# Side-chain requirements of a minibinder against Blastocystis NDUFA2

A tryptophan just inside the N-terminus is the most distinctive residue of the site examined on Blastocystis NDUFA2, an accessory subunit of respiratory complex I. Around it lies a largely helical surface of basic, aromatic and small side chains. A 79-residue helical minibinder was varied against this surface one mutation at a time, and each candidate was compared with the baseline, the best design up to that point. All structures and effects described here were predicted by modelling, and none was measured in the laboratory.

Target sequence: MAWRYKLGKCLQEVRFLYCESSAGSKGVRDFIEKQYYSLKAMNPILPIIVRECDGTRAKVLARYDYNNMRELDLEDMTDKEVENCMKRLVEIGEVMPKCPTAIPRPESVV

Starting binder: GLSEEEEKDILEIAKDYLEFFKESLENPEKAKNIEDPELVKRLTKVVEKFMTENEDVFKRKGMRKEFLSAFKRFLKLVQ

Backbone model:
């Protein structure tokens, strides 16, 4: 299964922070322009939050189950390098502890 | 000219799109989650731009007809 499909299965939230005008954020801007709508369409329930903040370093924050967080610095990256970071966040999520969606209450009668 | 690595990246994206379109066609109930007209409009523009910018790769690899057919069928499903 392609990594773009796994994004919403492995992550609970993705947040991009970047500067609209800085050279250091160009790779993040290009990645978002090229791939945001595809990622959103493939993962319609996954929150993908895009925040433009003047003077910020480009970064991505991934939230996993149990509120585990991973932050990656994206400053001065190309859009391909940003994509590779997203692949890495998915790979991390594949081995992270996951909250079961249907856990019976563990009450021992014995 | 495109490097071998750049062409590989283009093909990976193209295969992801093709898989997405085909799975949506095979599972129309899941495609209902994409019934946001603005999302569909933006996605269409992004995919069309991707095809146009990489037309030579699509033609050289023999993918253009299959990709375009799946894309058009997908659009009929979600529009």
């Amino acid at each position: 299964m392609a990594w773009r499909y796994k994004l919403g299965k492995c992550l609970q939230e993705v947040r991009f922070l970047y500067c609209e005008s800085s050279a250091g954020s160009k790779g993040v801007r290009d990645f978002i322009e090229k791939q945001y709508y595809s990622l959103k369409a493939m993962n319609p329930i996954l929150p993908i939050i895009v925040r433009e903040c003047d003077g910020t370093r480009a970064k991505v924050l991934a939230r996993y189950d149990y509120n585990n967080m991973r932050e990656l610095d994206l400053e001065d990256m190309t859009d391909k390098e940003v994509e590779n970071c997203m692949k890495r966040l998915v790979e991390i999520g594949e081995v992270m502890p996951k909250c079961p969606t249907a856990i019976p209450r563990p009450e021992s009668v014995v | 000219g495109l490097s071998e690595e750049e062409e590989k990246d283009i093909l990976e994206i193209a295969k992801d799109y093709l898989e997405f379109f085909k799975e949506s066609l095979e599972n129309p109930e899941k495609a209902k989650n994409i019934e946001d007209p603005e999302l569909v409009k933006r996605l269409t523009k992004v995919v069309e731009k991707f095809m146009t910018e990489n037309e030579d790769v699509f033609k050289r690899k023999g993918m253009r007809k299959e990709f375009l057919s799946a894309f058009k069928r997908f659009l009929k499903l979600v529009q």

In the starting model, binder helix 1 ran from target K80 and K87 past R4 to Y5, S38 and M42. Helix 2 touched target A41 and P44, while helix 3 lay against the stretch from E33 to A41.

## The rim around A41 and the face of helix 1

The first candidate, I34M in binder helix 2, left computed binding essentially unchanged. The isoleucine had rested on target A41, whereas the methionine only grazed P44, and binder L39 also lost its contact with A41. These peripheral contacts apparently counted for little, and the starting design remained the baseline.

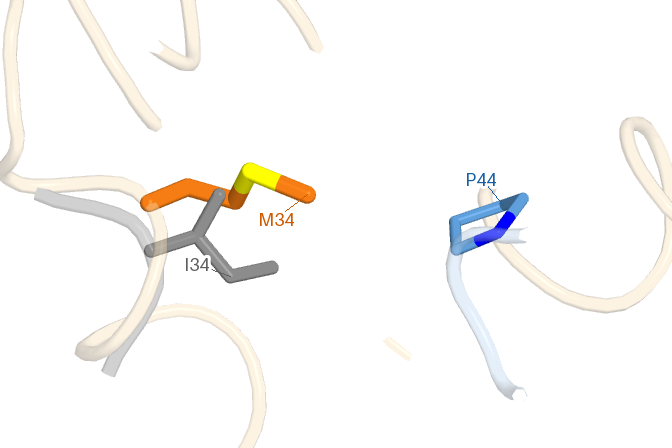
Binder I34M beside target P44, with the old binder laid onto the new pose; in the close-ups the old side chain is gray, the new one orange and target residues blue. The close-ups each come from a single predicted structure, whose polar contacts are dashed; some don't hold up in repeat predictions, and the text doesn't count them.

L39R, in helix 3, was predicted to destabilize the complex severely. The leucine had lain against target Y37, K40 and A41, but with arginine the binder could not be placed reliably. A long, positively charged side chain was probably a poor substitute for a compact nonpolar one, particularly beside a target lysine.

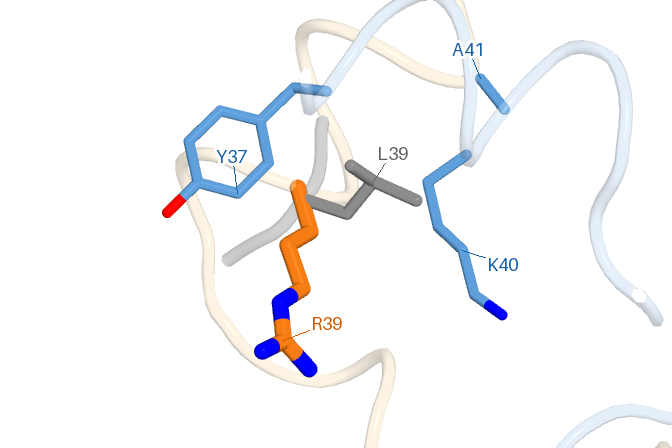
Binder L39R with target Y37, K40 and A41.

With E12W in helix 1, computed binding fell sharply. The glutamate had formed a salt bridge with target K87, though it also sat near the like-charged E83. Tryptophan removed both attraction and repulsion, and no dependable arrangement emerged. The negative charge may have been worth more than it cost on this lysine-bearing surface.

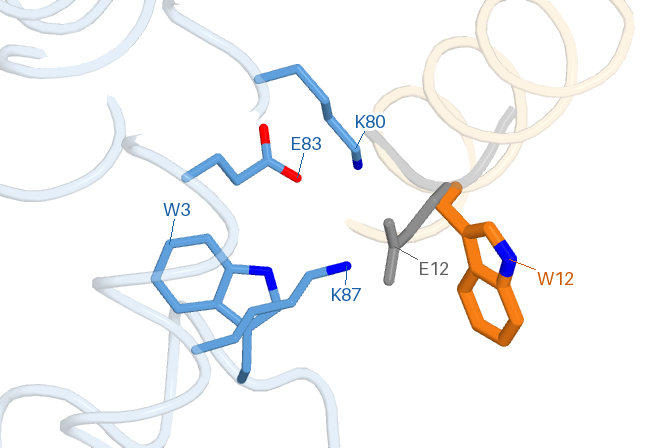
E12W laid onto the earlier pose, with target W3, K80, E83 and K87.

F20V made the modelled interaction much weaker. The binder's phenylalanine had spanned target Y5, A41 and M42, and the valine candidate had no convincing docked position. Valine is also nonpolar, but it probably lacked the reach and broad face needed to cover this patch.

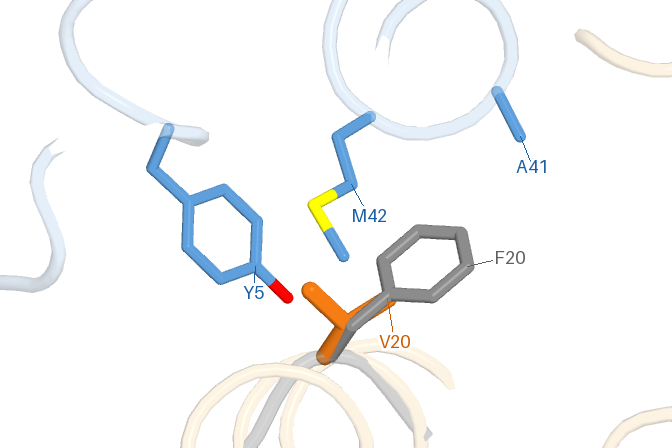
F20V laid onto the earlier pose, with target Y5, A41 and M42.

Y17S was predicted to diminish binding. The binder's tyrosine had hydrogen-bonded to target S38 and nestled against both S38 and M42, whereas serine merely brushed M42. A hydroxyl alone was evidently insufficient, presumably because the ring both carried it to its partner and supplied packing surface.

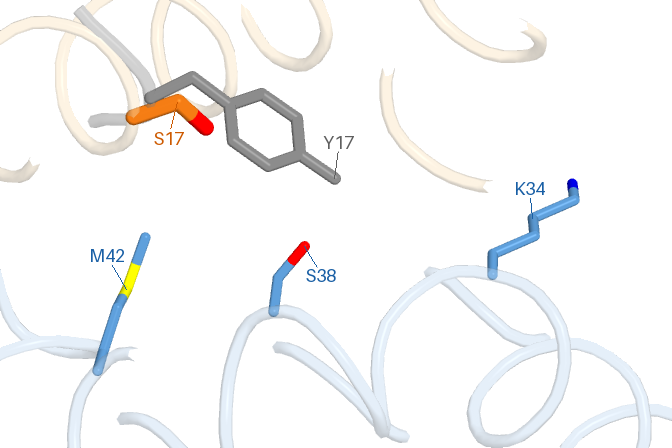
Binder Y17S with target K34, S38 and M42.

## Helix 3 and the target's N-terminus

L43V, in helix 3, was predicted to stabilize the complex greatly, and this candidate became the baseline. Leucine had contacted target S38 and A41, while the shorter valine sat on A41 and P44. Elsewhere, binder I13 came to rest on target R4 and Q35, and binder D16 gained a hydrogen bond to the backbone of W3. In exchange, binder D9 lost its packing with K80, E12 its salt bridge with K87, and F20 its contact with A41. So widespread a change suggested that the smaller side chain let the whole binder settle differently.

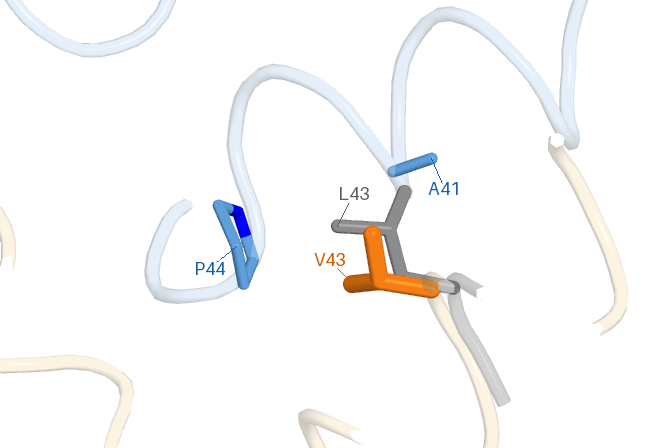
L43V with target A41 and P44, the old binder laid onto the new pose.

Against this new baseline, E19M in helix 1 sent computed binding steeply down. The glutamate had lain along target A2 and Y5, and with methionine the binder's position became uncertain. Packing alone did not explain this, since methionine also packs well, but an acid may have suited the basic N-terminal region of the target.

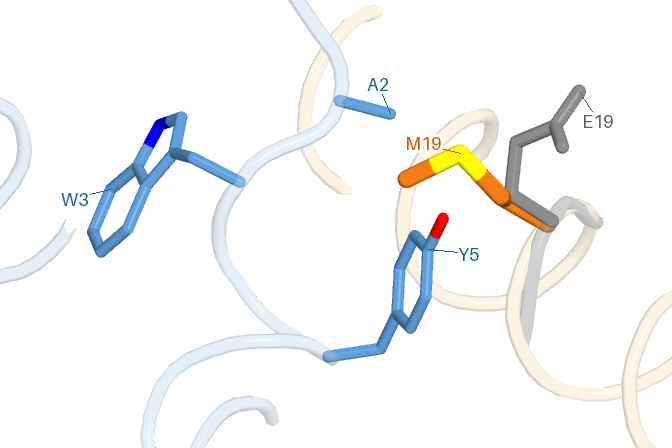
E19M laid onto the earlier pose, with target A2, W3 and Y5.

F50Y, in helix 3, was predicted to diminish binding drastically. The phenylalanine had made only glancing contact with target S38, yet adding a hydroxyl left no trustworthy model of the complex. So slight a contact could not account for the loss, and the polar group may instead have disturbed the binder's own packing.

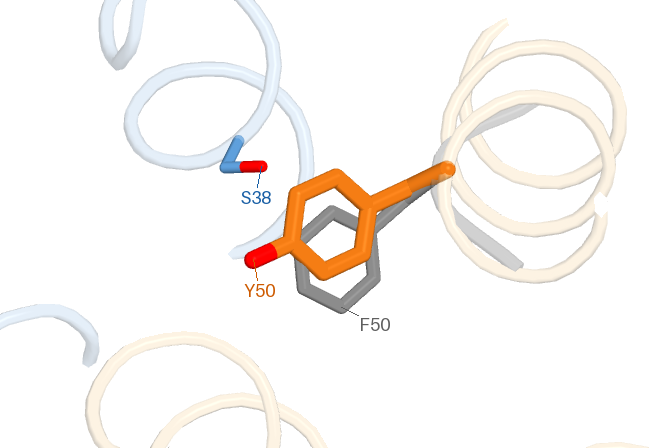
F50Y laid onto the earlier pose, with target S38.

The modelled interaction became far weaker with D16Y. This helix 1 aspartate had formed a salt bridge with target R4, accepted hydrogen bonds from the backbone of W3 and R4, and fitted against A2, R4 and M42. The tyrosine candidate found no well-defined position. A small carboxylate can engage backbone amides and an arginine together, which a neutral ring was unlikely to reproduce.

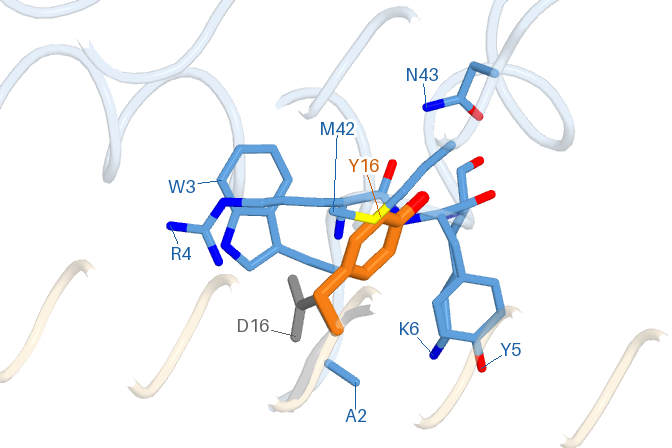
D16Y laid onto the earlier pose, with target residues including A2, W3, R4 and M42.

## The acidic start of helix 1

E12Q was predicted to destabilize the complex strongly. In this baseline, the glutamate's only notable relation to the target was its proximity to the like-charged E83, so neutralizing it might have seemed helpful. Yet glutamine, of nearly the same shape, gave no reliable docking. The direct contacts did not explain this, although longer-range attraction to the target's basic residues could have contributed.

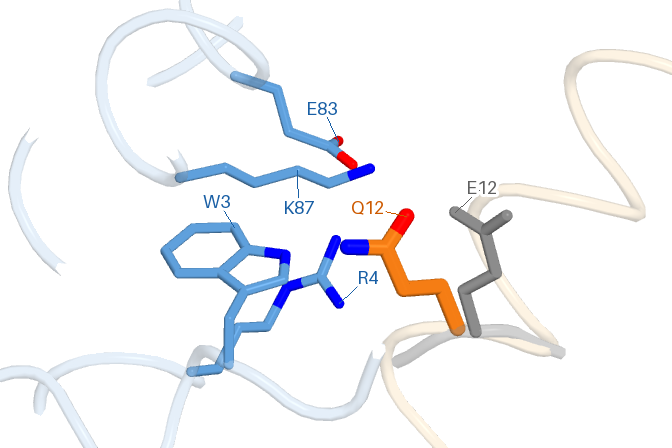
E12Q laid onto the earlier pose, with target W3, R4, E83 and K87.

Computed binding also dropped heavily for D9G. The binder's aspartate had only skimmed target K80, but the glycine candidate could not be positioned with any certainty. Glycine removed a negative charge near a lysine and tends to loosen helices, and either effect could have mattered more than the faint contact itself.

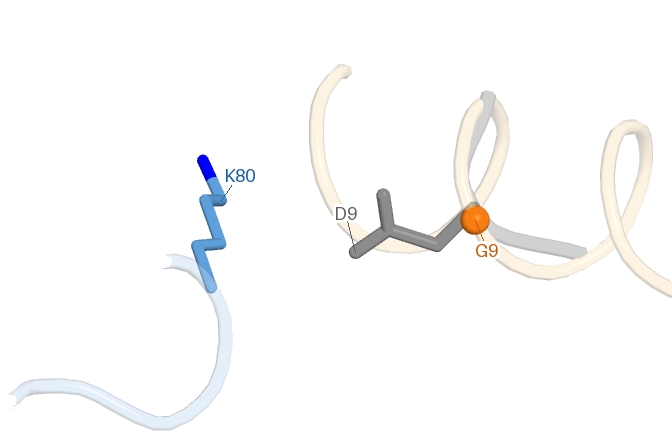
D9G laid onto the earlier pose, with target K80.

## The surface from Y37 to I45

V43K was predicted to diminish binding. Valine had sat on target A41 and P44, whereas the lysine, in an altered binding arrangement, hydrogen-bonded to the backbone of G8 and L11 and leaned on G8 and I45. These new contacts did not compensate. Taken with the leucine result, this suggested that the spot best accommodated a short nonpolar side chain.

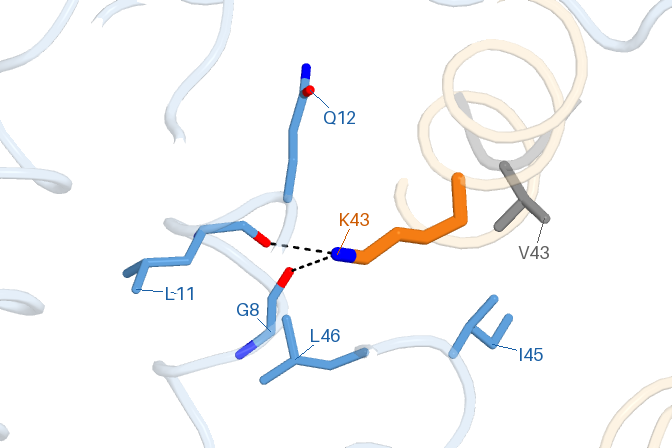
V43K with target residues including G8, L11 and I45, the old binder laid onto the new pose.

V46T, a helical turn further along the binder, weakened the modelled interaction considerably. The valine had rested on target Y37 and A41, and with threonine no credible placement was found. Because the two side chains are almost identical in shape, the likely cost was putting a hydroxyl into a nonpolar contact.

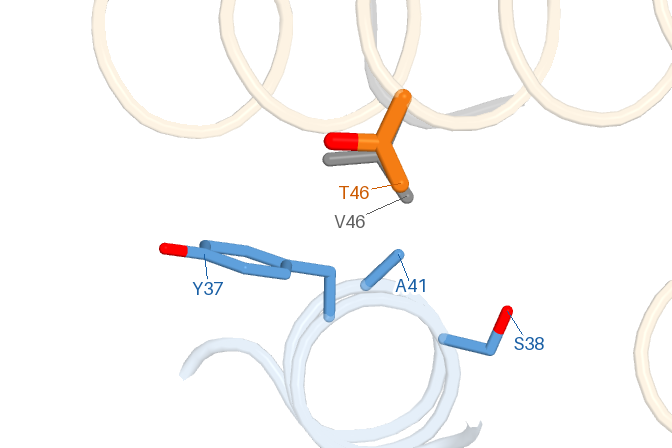
V46T laid onto the earlier pose, with target Y37, S38 and A41.

For Y17Q in helix 1, computed binding went down by a large margin. The tyrosine's hydrogen bond to target S38 and its packing on S38 and M42 disappeared, and the binder docked differently, with glutamine bonded to the backbone of I45. As with serine, the ability to hydrogen-bond did not appear to replace the aromatic ring.

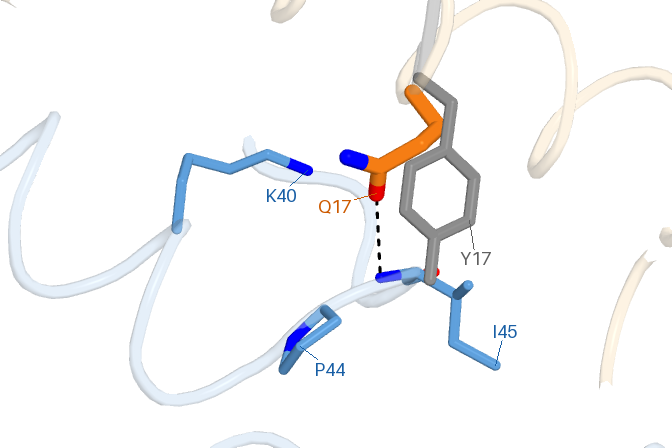
Y17Q with target K40, P44 and I45, the old binder laid onto the new pose.

L39M was predicted to destabilize the complex profoundly. In this baseline the leucine had only a light touch on target P44 and I45, yet methionine left the docking unresolved. The contacts offered little explanation. Since arginine had also fared badly, leucine's compact, branched shape may have mattered, perhaps within the binder itself.

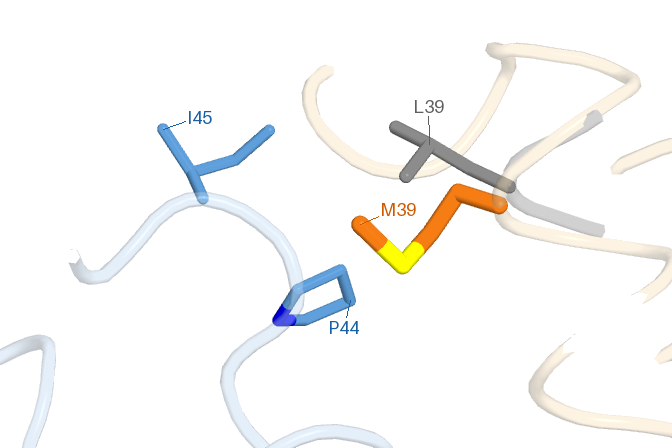
L39M laid onto the earlier pose, with target P44 and I45.

## Helix 1 and the flank of helix 3

F20N brought a steep decline in computed binding. The binder's phenylalanine had covered target Y5 and M42, and the asparagine candidate lacked a dependable bound structure. A small polar residue had now fared as poorly as a small nonpolar one, which pointed to a need for a large hydrophobic face.

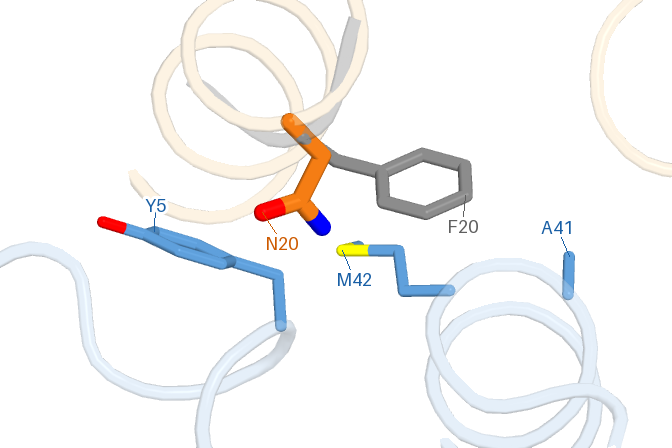
F20N laid onto the earlier pose, with target Y5, A41 and M42.

With E12A, the modelled interaction was much weaker. Alanine relieved the binder glutamate's apparent repulsion with target E83, but the complex could no longer be modelled with assurance. Bulky, similarly sized and small replacements had all lost ground, making the missing negative charge the most plausible common cause.

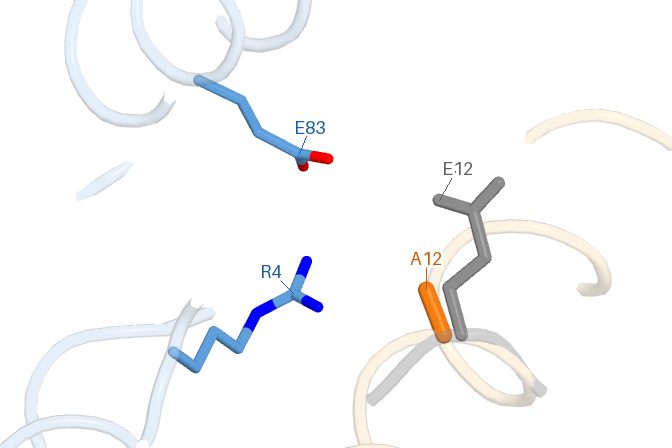
E12A laid onto the earlier pose, with target R4 and E83.

D16M was predicted to diminish binding very substantially. Methionine might have preserved some of the aspartate's packing against target A2, R4 and M42, but it could form neither the R4 salt bridge nor the same bonds to the W3 and R4 backbone. No secure placement resulted. Together with the tyrosine result, this implied that the carboxylate was the important feature.

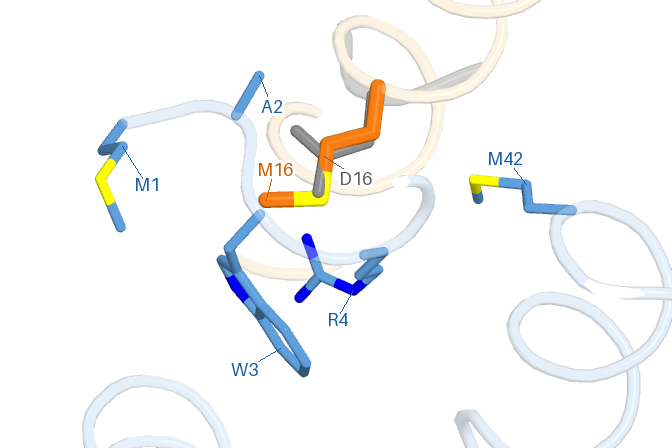
D16M laid onto the earlier pose, with target M1, A2, W3, R4 and M42.

R42L, in helix 3, was predicted to boost binding and was carried forward. The arginine had lain on target Y37 in the starting model but had no persistent partner in the baseline, and the leucine only grazed K40. So little new contact hardly explained the gain. Removing a positive charge near a target lysine was one possible reason.

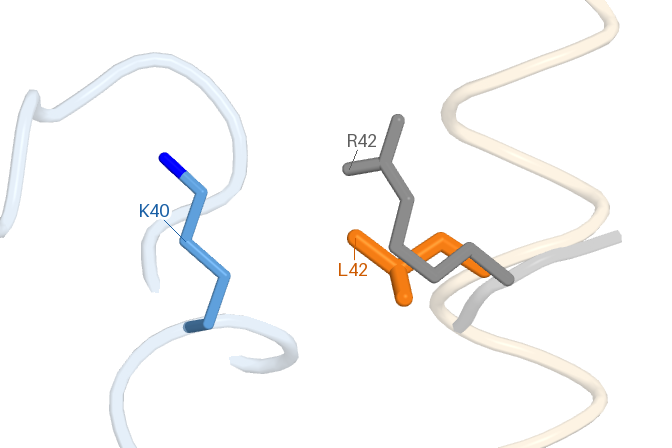
Binder R42L with target K40.

## What the site asks of a binder

The best design overall was R42L/L43V. Its computed binding was far stronger than that of the starting design, and its interface was predicted with confidence.

Final binder: GLSEEEEKDILEIAKDYLEFFKESLENPEKAKNIEDPELVKLVTKVVEKFMTENEDVFKRKGMRKEFLSAFKRFLKLVQ

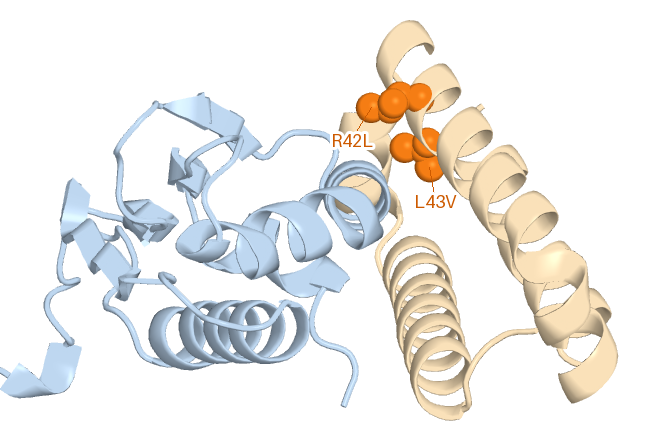
The whole final complex, with the target pale blue, the binder pale orange and the side chains changed by R42L/L43V as orange spheres.

The predictions favored an interface carried largely by binder helix 1. At its center they favored aspartate at position 16 for target R4 and the W3 and R4 backbone, tyrosine at 17 for S38 and M42, and a large aromatic residue at 20 for Y5 and M42. They also favored keeping the acids at binder positions 9, 12 and 19. In the final model D9 and E12 both formed salt bridges with target K80, while E19 lay on A2 and Y5. Binder I13, against R4 and Q35, and E23, paired with K9, extended this face but were never varied.

On helix 3 the predictions favored compact nonpolar side chains: valine at 43 over target A41 and P44, valine at 46 over Y37 and A41, and leucine at 39 and 42. Phenylalanine was preferred to tyrosine at 50, while position 34 in helix 2 tolerated methionine. The changes to avoid, according to the models, were neutralizing the tested helix 1 acids, shrinking the aromatic residues at 17 and 20, adding hydroxyls at 46 or 50, and placing long or positively charged side chains at 39, 42 or 43.